Nanobody binder to a DUF7768 domain-containing protein from Helicobacter

The target is a DUF7768 domain-containing protein from the bacterial genus Helicobacter; "DUF" marks a domain of unknown function. The sequence used may be only one domain of the protein. Both residue numbers and chains are simple here: each chain, nanobody included, is counted sequentially from its first residue as shown.

Target sequence: MEEPKLICYVASPVKNILELENYTPKAWQRVMDMAESGCREVKERGYIPLSPVLLFAKVYCEEKQREEALKDGLALLAKCHCFYEVKSAYKSEGVAKEREVAIDLGLALLN

The site combines helix and loop surfaces. Leu18, Pro25, Trp28, Gln29 and Ala57 lie in helices, while Val14, Asn22, Tyr23, Thr24, Lys58, Tyr60, Cys61, Glu62, Glu63 and Lys64 lie in loops. It therefore offers a greasy, partly aromatic patch beside a stretch rich in charge. All structures and outcomes below were computed by a structure prediction model, and none has been tested at the bench.

Starting nanobody: EVQLVESGGGLVQAGGSLRLSCVASGIGSSLIKAAWYRQPPGNERDWVATIYGSITRYADSVKGRFTVSRDNAKNTLYLQMNSLEPEDTATYYCWDFNSEIWGQGTLVTVSS

Predicted starting complex, target first:
């Protein structure tokens, strides 16, 4: 029996893009496109992509739920085997936190 | 399926006010994250305002004159437009972030 594919957590910026671009629908589209692009890259490398951005976008809608989304995302990260960070010019505290946790958990860093 | 219906447009004198409504219907409709756009005659759609949970943001051209708000009980998004100018003449559209759909628009005409 073939071994199941490894799951790769895809980290990408959200709030930094939205704040910079006034929460416009275009800024939101950029957030979603970056997460999707990261997932495609990870899938092409033979991993199962898991993006908290794509997964939570329609469920964690309120600003007060931002901290909950981060905590739940870290819980998902702890279930993954690998970590992939979407390359961007945006500095993201959320992505930096996810990276620190991935390193502490010993996840394979794909980049 | 989510549907958005804008209303409240019409003809108004410069300096006047209008309140636009956008009513969402269908399973999963929320307008918790939504935006207003406008399309002046013969031009592209321009962003006007965003409501994103508790956060509101406005285009520079409407700051201080327009206010976006939401009534969760009625699943309705509002745009209060004050101190209207002829340059505000446009078809106004609402857009829902989650469903990524547009309404059909409501026309606002501001006369001199």

In the starting model, CDR1 residues Ile32 and Lys33 met target Cys61, CDR2 residues Thr50, Tyr52, Ile55 and Arg57 gathered around target Tyr23, and CDR3 residues Trp95 and Phe97 lay against target Pro25. Each candidate below changed the parent sequence, meaning the best design up to that point.

The first candidate carried two mutations, Ala35 to Thr in CDR1 and Asn98 to Pro in CDR3. Ala35 sat against target Pro25; Asn98 contacted target Lys58 and also hydrogen-bonded to it through its own backbone. The pair was predicted to weaken binding, so the parent sequence stayed as it was. Thr35 still touched Pro25 and Pro98 still touched Lys58, but the backbone hydrogen bond was gone, and Phe97 lost Thr24 and Pro25. Proline's lack of a backbone N-H may have contributed, though the two mutations were not separated.

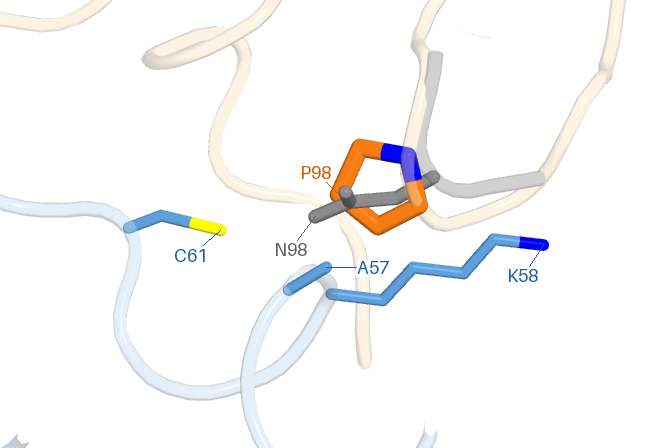
Close-up of Asn98 to Pro, with the old side chain in gray, the new one in orange and target residues Ala57, Lys58 and Cys61 in blue. Dashes in these pictures mark polar contacts in a single prediction; the text goes by what most predictions agree on, which may be fewer bonds.

The next candidate changed Ile32 to Glu in CDR1, where the isoleucine had rested on target Cys61. This mutation was computed to be favorable, and Glu32 entered the parent sequence. It kept the Cys61 contact and added a salt bridge with target Lys64. Nearby, binder Lys33 now paired with target Glu62, and Tyr52 hydrogen-bonded to that same glutamate. The likely reason is charge: an acid suits a spot beside a lysine better than a greasy side chain does.

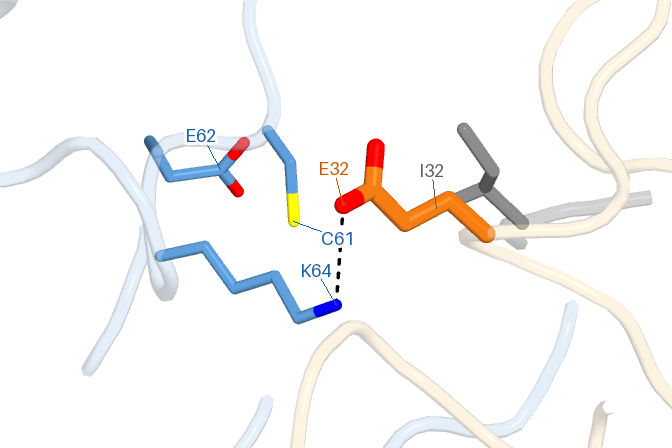
Close-up of Ile32 to Glu with target residues Cys61, Glu62 and Lys64.

Phe97 to Leu, in CDR3, came next. The phenylalanine had lain against target Thr24, Pro25 and Trp28. Predicted binding was about level with the parent sequence, which was kept. Leu97 held only Trp28, while binder Trp47 picked up Pro25 and Lys33 gained a hydrogen bond to the backbone of Tyr60. These gains may have offset the smaller side chain's losses.

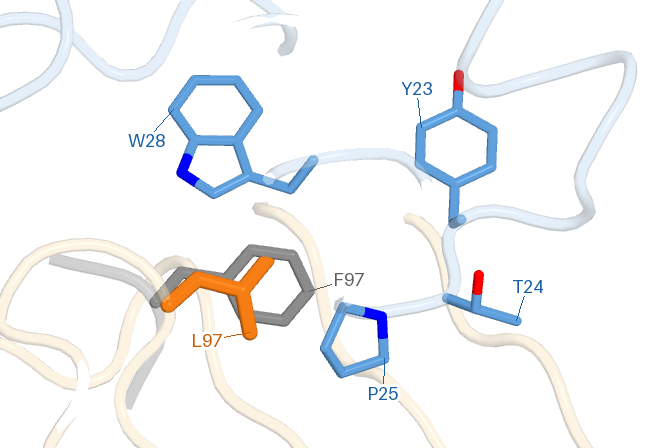
Close-up of Phe97 to Leu with target residues Tyr23, Thr24, Pro25 and Trp28.

Another candidate paired Glu32 to Ile with Asn98 to Asp. Glu32 held the salt bridge with target Lys64, and Asn98 touched Lys58. Together the mutations were computed to be unfavorable, and neither was carried forward. Ile32 made only a marginal contact with Cys61, and the links from Lys33 and Tyr52 to Glu62 disappeared. Asp98 did hydrogen-bond to Lys58 through its backbone. Losing the acid at position 32 is a plausible cause, but the effect of Asp98 remains unresolved.

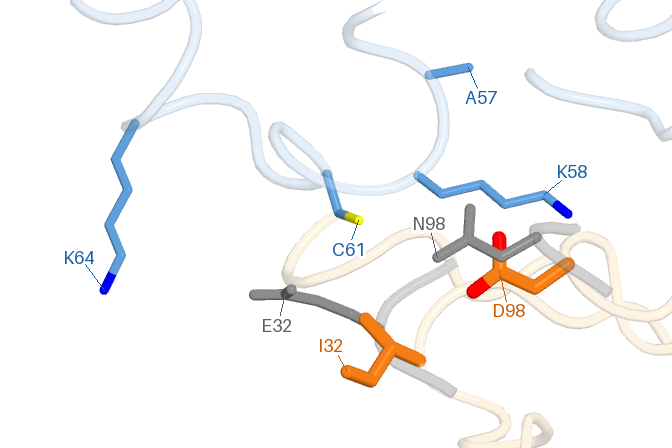
Close-up of Asn98 to Asp and Glu32 to Ile with target residues Ala57, Lys58, Cys61 and Lys64.

Glu32 to Leu was then combined with Lys33 to Asn, altering two neighboring charged residues of CDR1. Glu32 paired with target Lys64; Lys33 paired with Glu62 and hydrogen-bonded to the backbone of Ala57. The model expected weaker binding, and the parent sequence was retained. Leu32 touched Cys61 and Glu62, Asn33 scarcely reached Cys61, and Tyr52 lost its contacts with Leu18 and Glu62. Both salt bridges had gone, which probably hurt, although the share owed to each mutation is unknown.

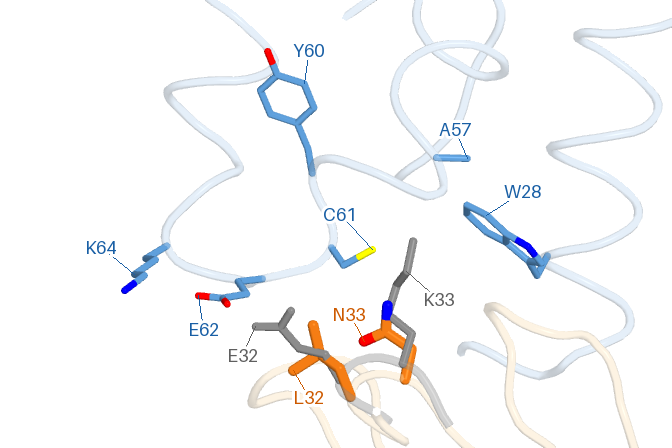
Close-up of Lys33 to Asn and Glu32 to Leu with target residues Trp28, Ala57, Tyr60, Cys61, Glu62 and Lys64.

Lys33 to Arg tested the same position with its positive charge preserved. The lysine's contacts were those just described, to Ala57 and Glu62. Predicted binding was essentially unchanged, and Lys33 stayed. Arg33 kept the hydrogen bond to the Ala57 backbone and touched Trp28 and Cys61, but its salt bridge with Glu62 was absent. New contacts seem to have balanced lost ones.

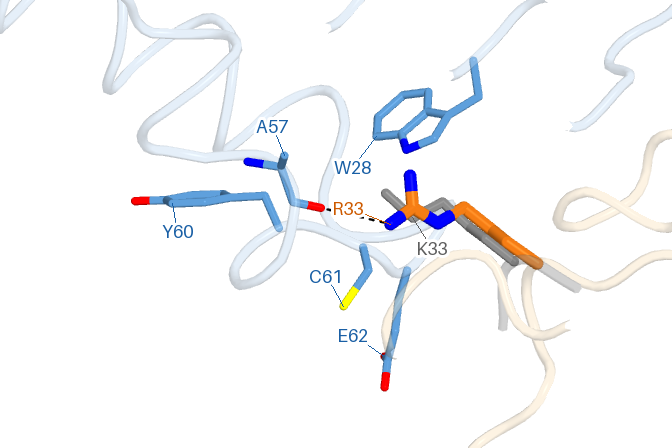
Close-up of Lys33 to Arg with target residues Trp28, Ala57, Tyr60, Cys61 and Glu62.

In CDR2, Arg57 to Thr replaced a long, charged side chain that formed a salt bridge with target Glu19 and lay against Asn22 and Tyr23. The mutation was predicted to strengthen binding, and Thr57 joined the parent sequence. Threonine touched Asn22 and hydrogen-bonded to its backbone. Since a salt bridge was lost along the way, the contacts alone do not explain the gain.

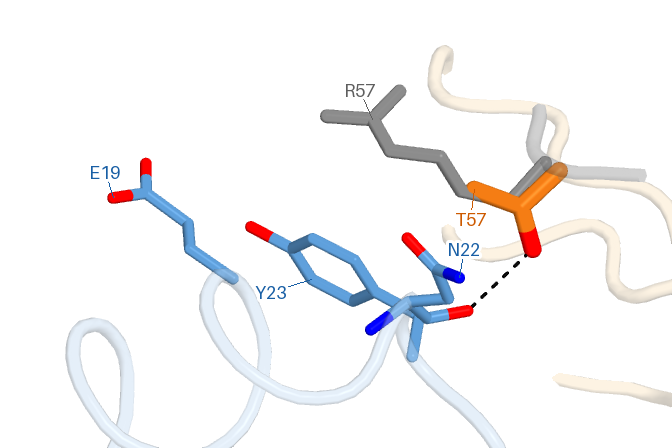
Close-up of Arg57 to Thr with target residues Glu19, Asn22 and Tyr23.

Ser99 to Val changed a CDR3 residue with no steady contact to the target. No clear difference from the parent sequence was predicted, so Ser99 was kept. Val99 made no steady contact either, which fits the neutral result.

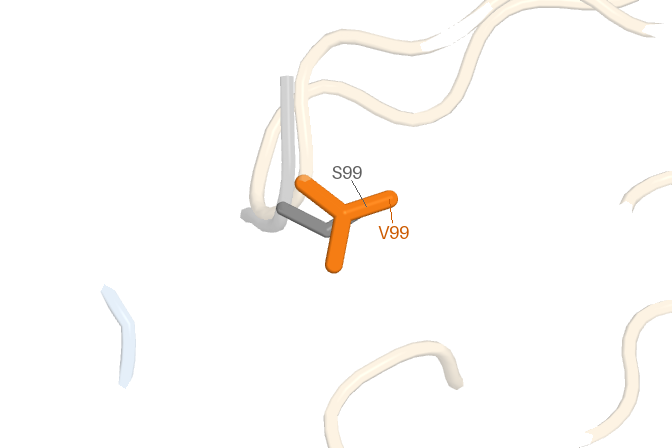
Close-up of Ser99 to Val, where no target residue is close enough to be drawn.

Phe97 to Tyr revisited the CDR3 residue lying against target Thr24, Pro25 and Trp28. The computed result matched the parent sequence closely, and Phe97 remained. Tyr97 kept all three contacts and hydrogen-bonded to the backbone of Tyr23, but binder Thr50 lost its own hydrogen bond there. One polar contact appears to have replaced another.

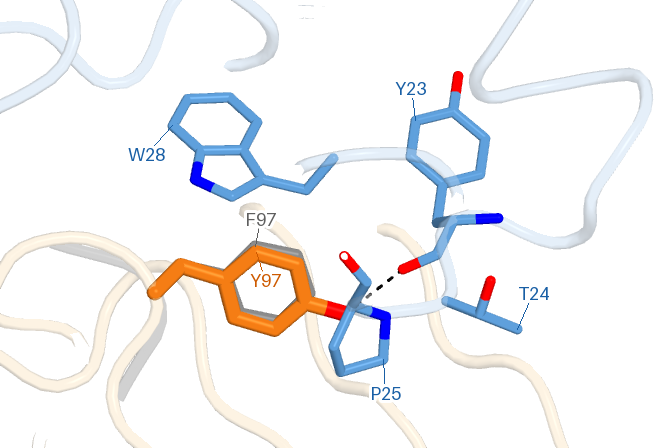
Close-up of Phe97 to Tyr with target residues Tyr23, Thr24, Pro25 and Trp28.

Tyr52 to Lys altered a CDR2 residue that touched target Leu18, Tyr23, Trp28, Glu62 and Glu63 and hydrogen-bonded to Glu62. It was computed to be strongly unfavorable, and the parent sequence stood. The model no longer placed the nanobody reliably, so there are no new contacts to interpret. Lysine's charge could pair with the glutamates, but it cannot replace an aromatic ring against Tyr23 and Trp28, a likely reason for the failure.

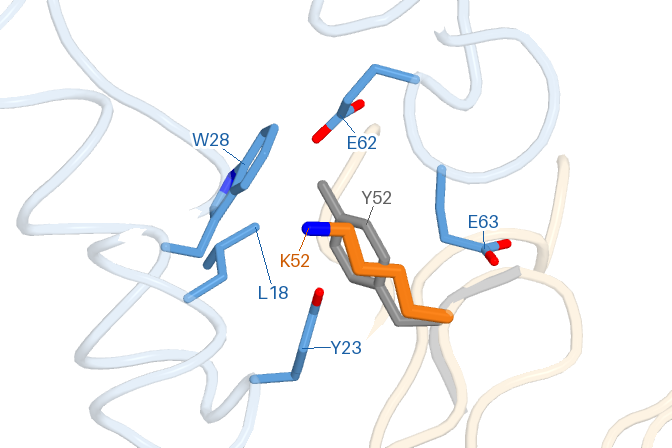
Close-up of Tyr52 to Lys, with the variant laid onto the earlier design's pose and target residues Leu18, Tyr23, Trp28, Glu62 and Glu63.

Tyr52 to Gln put an uncharged polar side chain at the same place, in exchange for the same tyrosine contacts. Binding was again predicted to weaken greatly, and Tyr52 was kept. No dependable arrangement emerged. Glutamine also lacks an aromatic ring, so the loss of that surface remains a reasonable inference.

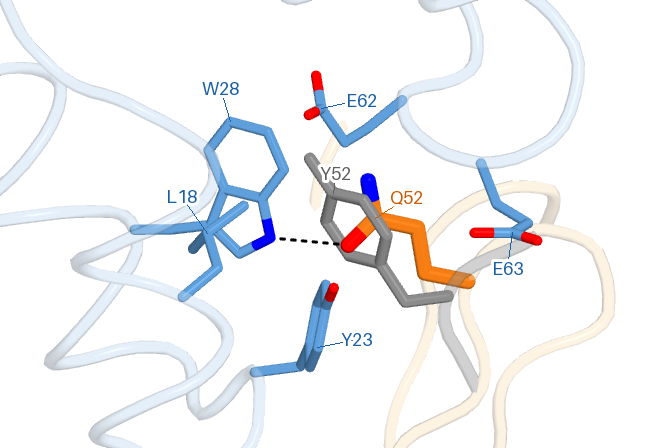
Close-up of Tyr52 to Gln with target residues Leu18, Tyr23, Trp28, Glu62 and Glu63.

A further candidate joined Thr57 to Asp with Phe97 to Tyr. Thr57 touched target Asn22 and hydrogen-bonded to its backbone; Phe97 lay against Thr24, Pro25 and Trp28. The pair was computed to be highly unfavorable and was dropped, with no trustworthy placement to examine. Because Tyr97 alone had been neutral in this same parent sequence, Asp57 is the likelier culprit, perhaps through repulsion from nearby target Glu19.

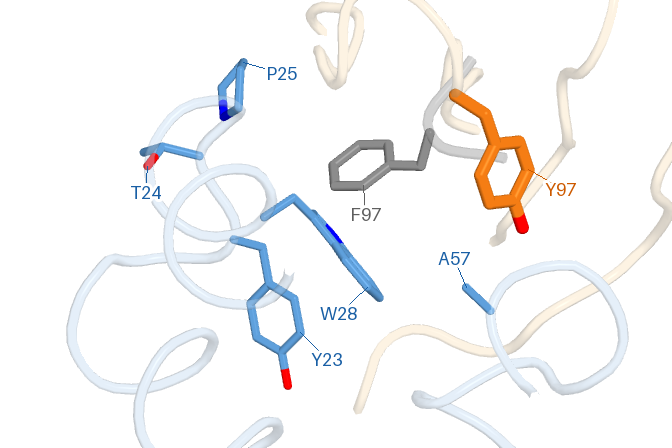
Close-up of Phe97 to Tyr with target residues Tyr23, Thr24, Pro25, Trp28 and Ala57.

Tyr52 to Thr was tried with Glu100 to Gln. Tyr52 had its broad set of contacts, whereas Glu100, in CDR3, only grazed target Trp28 and Gln29. A large loss of binding was predicted, and both original residues stayed. Once more the model gave no reliable placement. Loss of the tyrosine ring fits the two single mutations at position 52, but Gln100 was never tested alone.

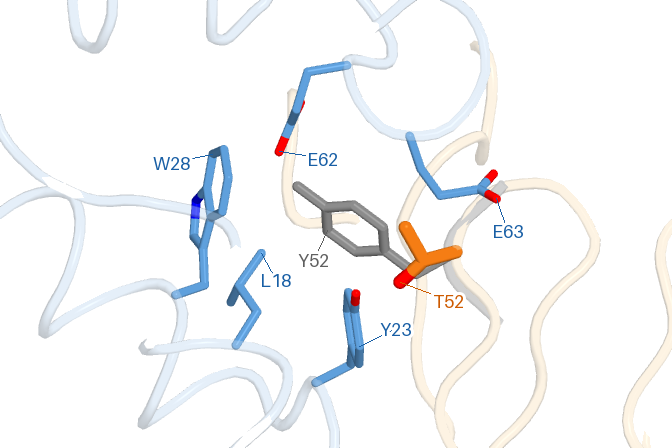
Close-up of Tyr52 to Thr, with the variant laid onto the earlier design's pose and target residues Leu18, Tyr23, Trp28, Glu62 and Glu63.

Asn98 to Ile replaced a polar CDR3 residue resting on target Lys58. The prediction showed little change, and Asn98 was retained. Ile98 still touched Lys58, and Lys33 gained a hydrogen bond to the backbone of Tyr60. Contact with the lysine's long side chain evidently did not require a polar partner.

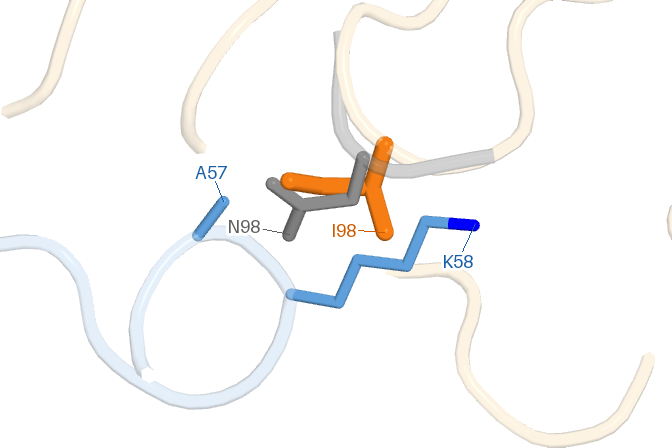
Close-up of Asn98 to Ile with target residues Ala57 and Lys58.

Phe97 to Leu then returned together with Ser99 to Val. Phe97 touched target Thr24, Pro25 and Trp28, and Ser99 touched nothing steadily. The combination was predicted to strengthen binding, and both mutations entered the parent sequence. Leu97 kept Pro25 and Trp28, Asn98 hydrogen-bonded to Trp28, and Lys33 reached both Trp28 and the Tyr60 backbone. Each mutation had looked neutral alone, though Leu97 was tested before Thr57 was in place, so the gain cannot be assigned to either.

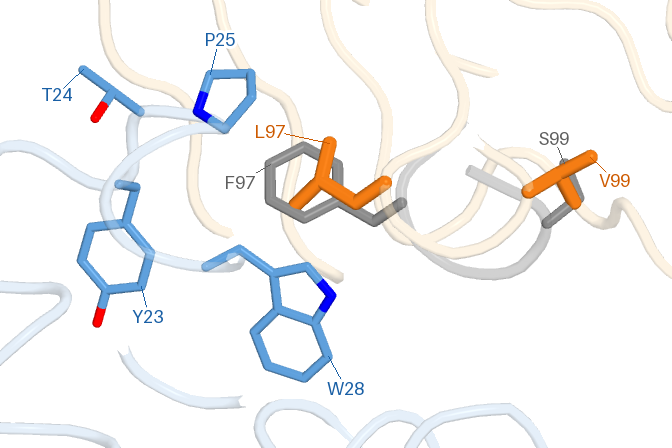
Close-up of Phe97 to Leu and Ser99 to Val with target residues Tyr23, Thr24, Pro25 and Trp28.

Glu32 to Phe was paired with Leu97 to Arg. Glu32 held the salt bridge with target Lys64, and Leu97 lay against Pro25 and Trp28. Computed binding fell sharply, and the parent sequence was left unchanged. No reliable placement was obtained. The swap removed an acid beside a lysine and put a charge in a greasy spot; either could be to blame.

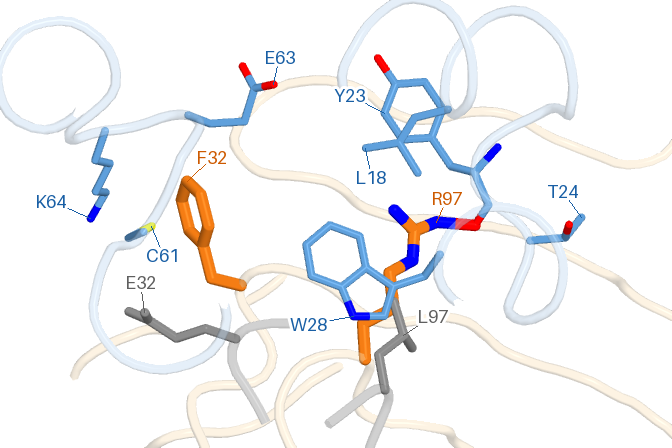
Close-up of Leu97 to Arg and Glu32 to Phe with target residues Leu18, Tyr23, Thr24, Trp28, Cys61, Glu63 and Lys64.

The best design overall was thus the starting nanobody with Ile32 to Glu, Arg57 to Thr, Phe97 to Leu and Ser99 to Val. It was predicted to bind far better than the start, with a confidently modelled interface.

Final nanobody: EVQLVESGGGLVQAGGSLRLSCVASGIGSSLEKAAWYRQPPGNERDWVATIYGSITTYADSVKGRFTVSRDNAKNTLYLQMNSLEPEDTATYYCWDLNVEIWGQGTLVTVSS

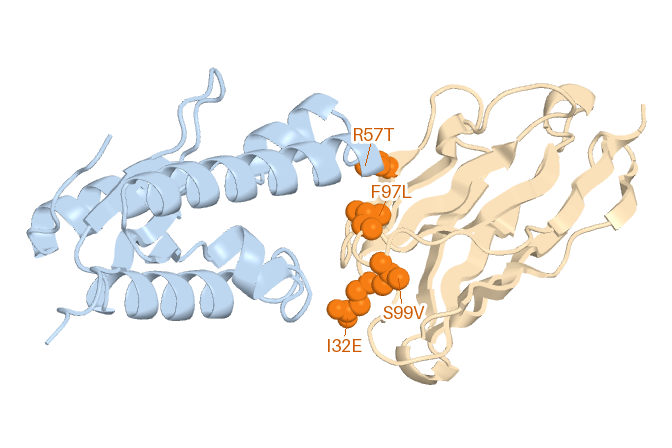
The whole final complex, with the target in pale blue, the binder in pale orange and the side chains that differ from the start as orange spheres.

For this target, the predictions favor a binder that joins an aromatic and greasy core to well-placed charges. Position 52 carries the most weight: keep tyrosine, which spans Leu18, Tyr23 and Trp28 and reaches Glu62, and avoid lysine or glutamine; threonine also looks poor, though it was tested only in a pair. Position 32 favors an acid facing Lys64 over isoleucine, and the paired tests of leucine and phenylalanine point the same way. Position 33 suits a positive side chain, lysine or arginine, near Glu62 and the Ala57 backbone; asparagine is doubtful. At position 57, small, neutral threonine is preferred to arginine, and aspartate is probably best avoided. Position 97 wants a greasy or aromatic side chain against Pro25 and Trp28, with leucine favored alongside Val99 and arginine a suspected risk. Position 98 tolerates asparagine or isoleucine against Lys58, while proline and aspartate remain unresolved because they were tested only in pairs.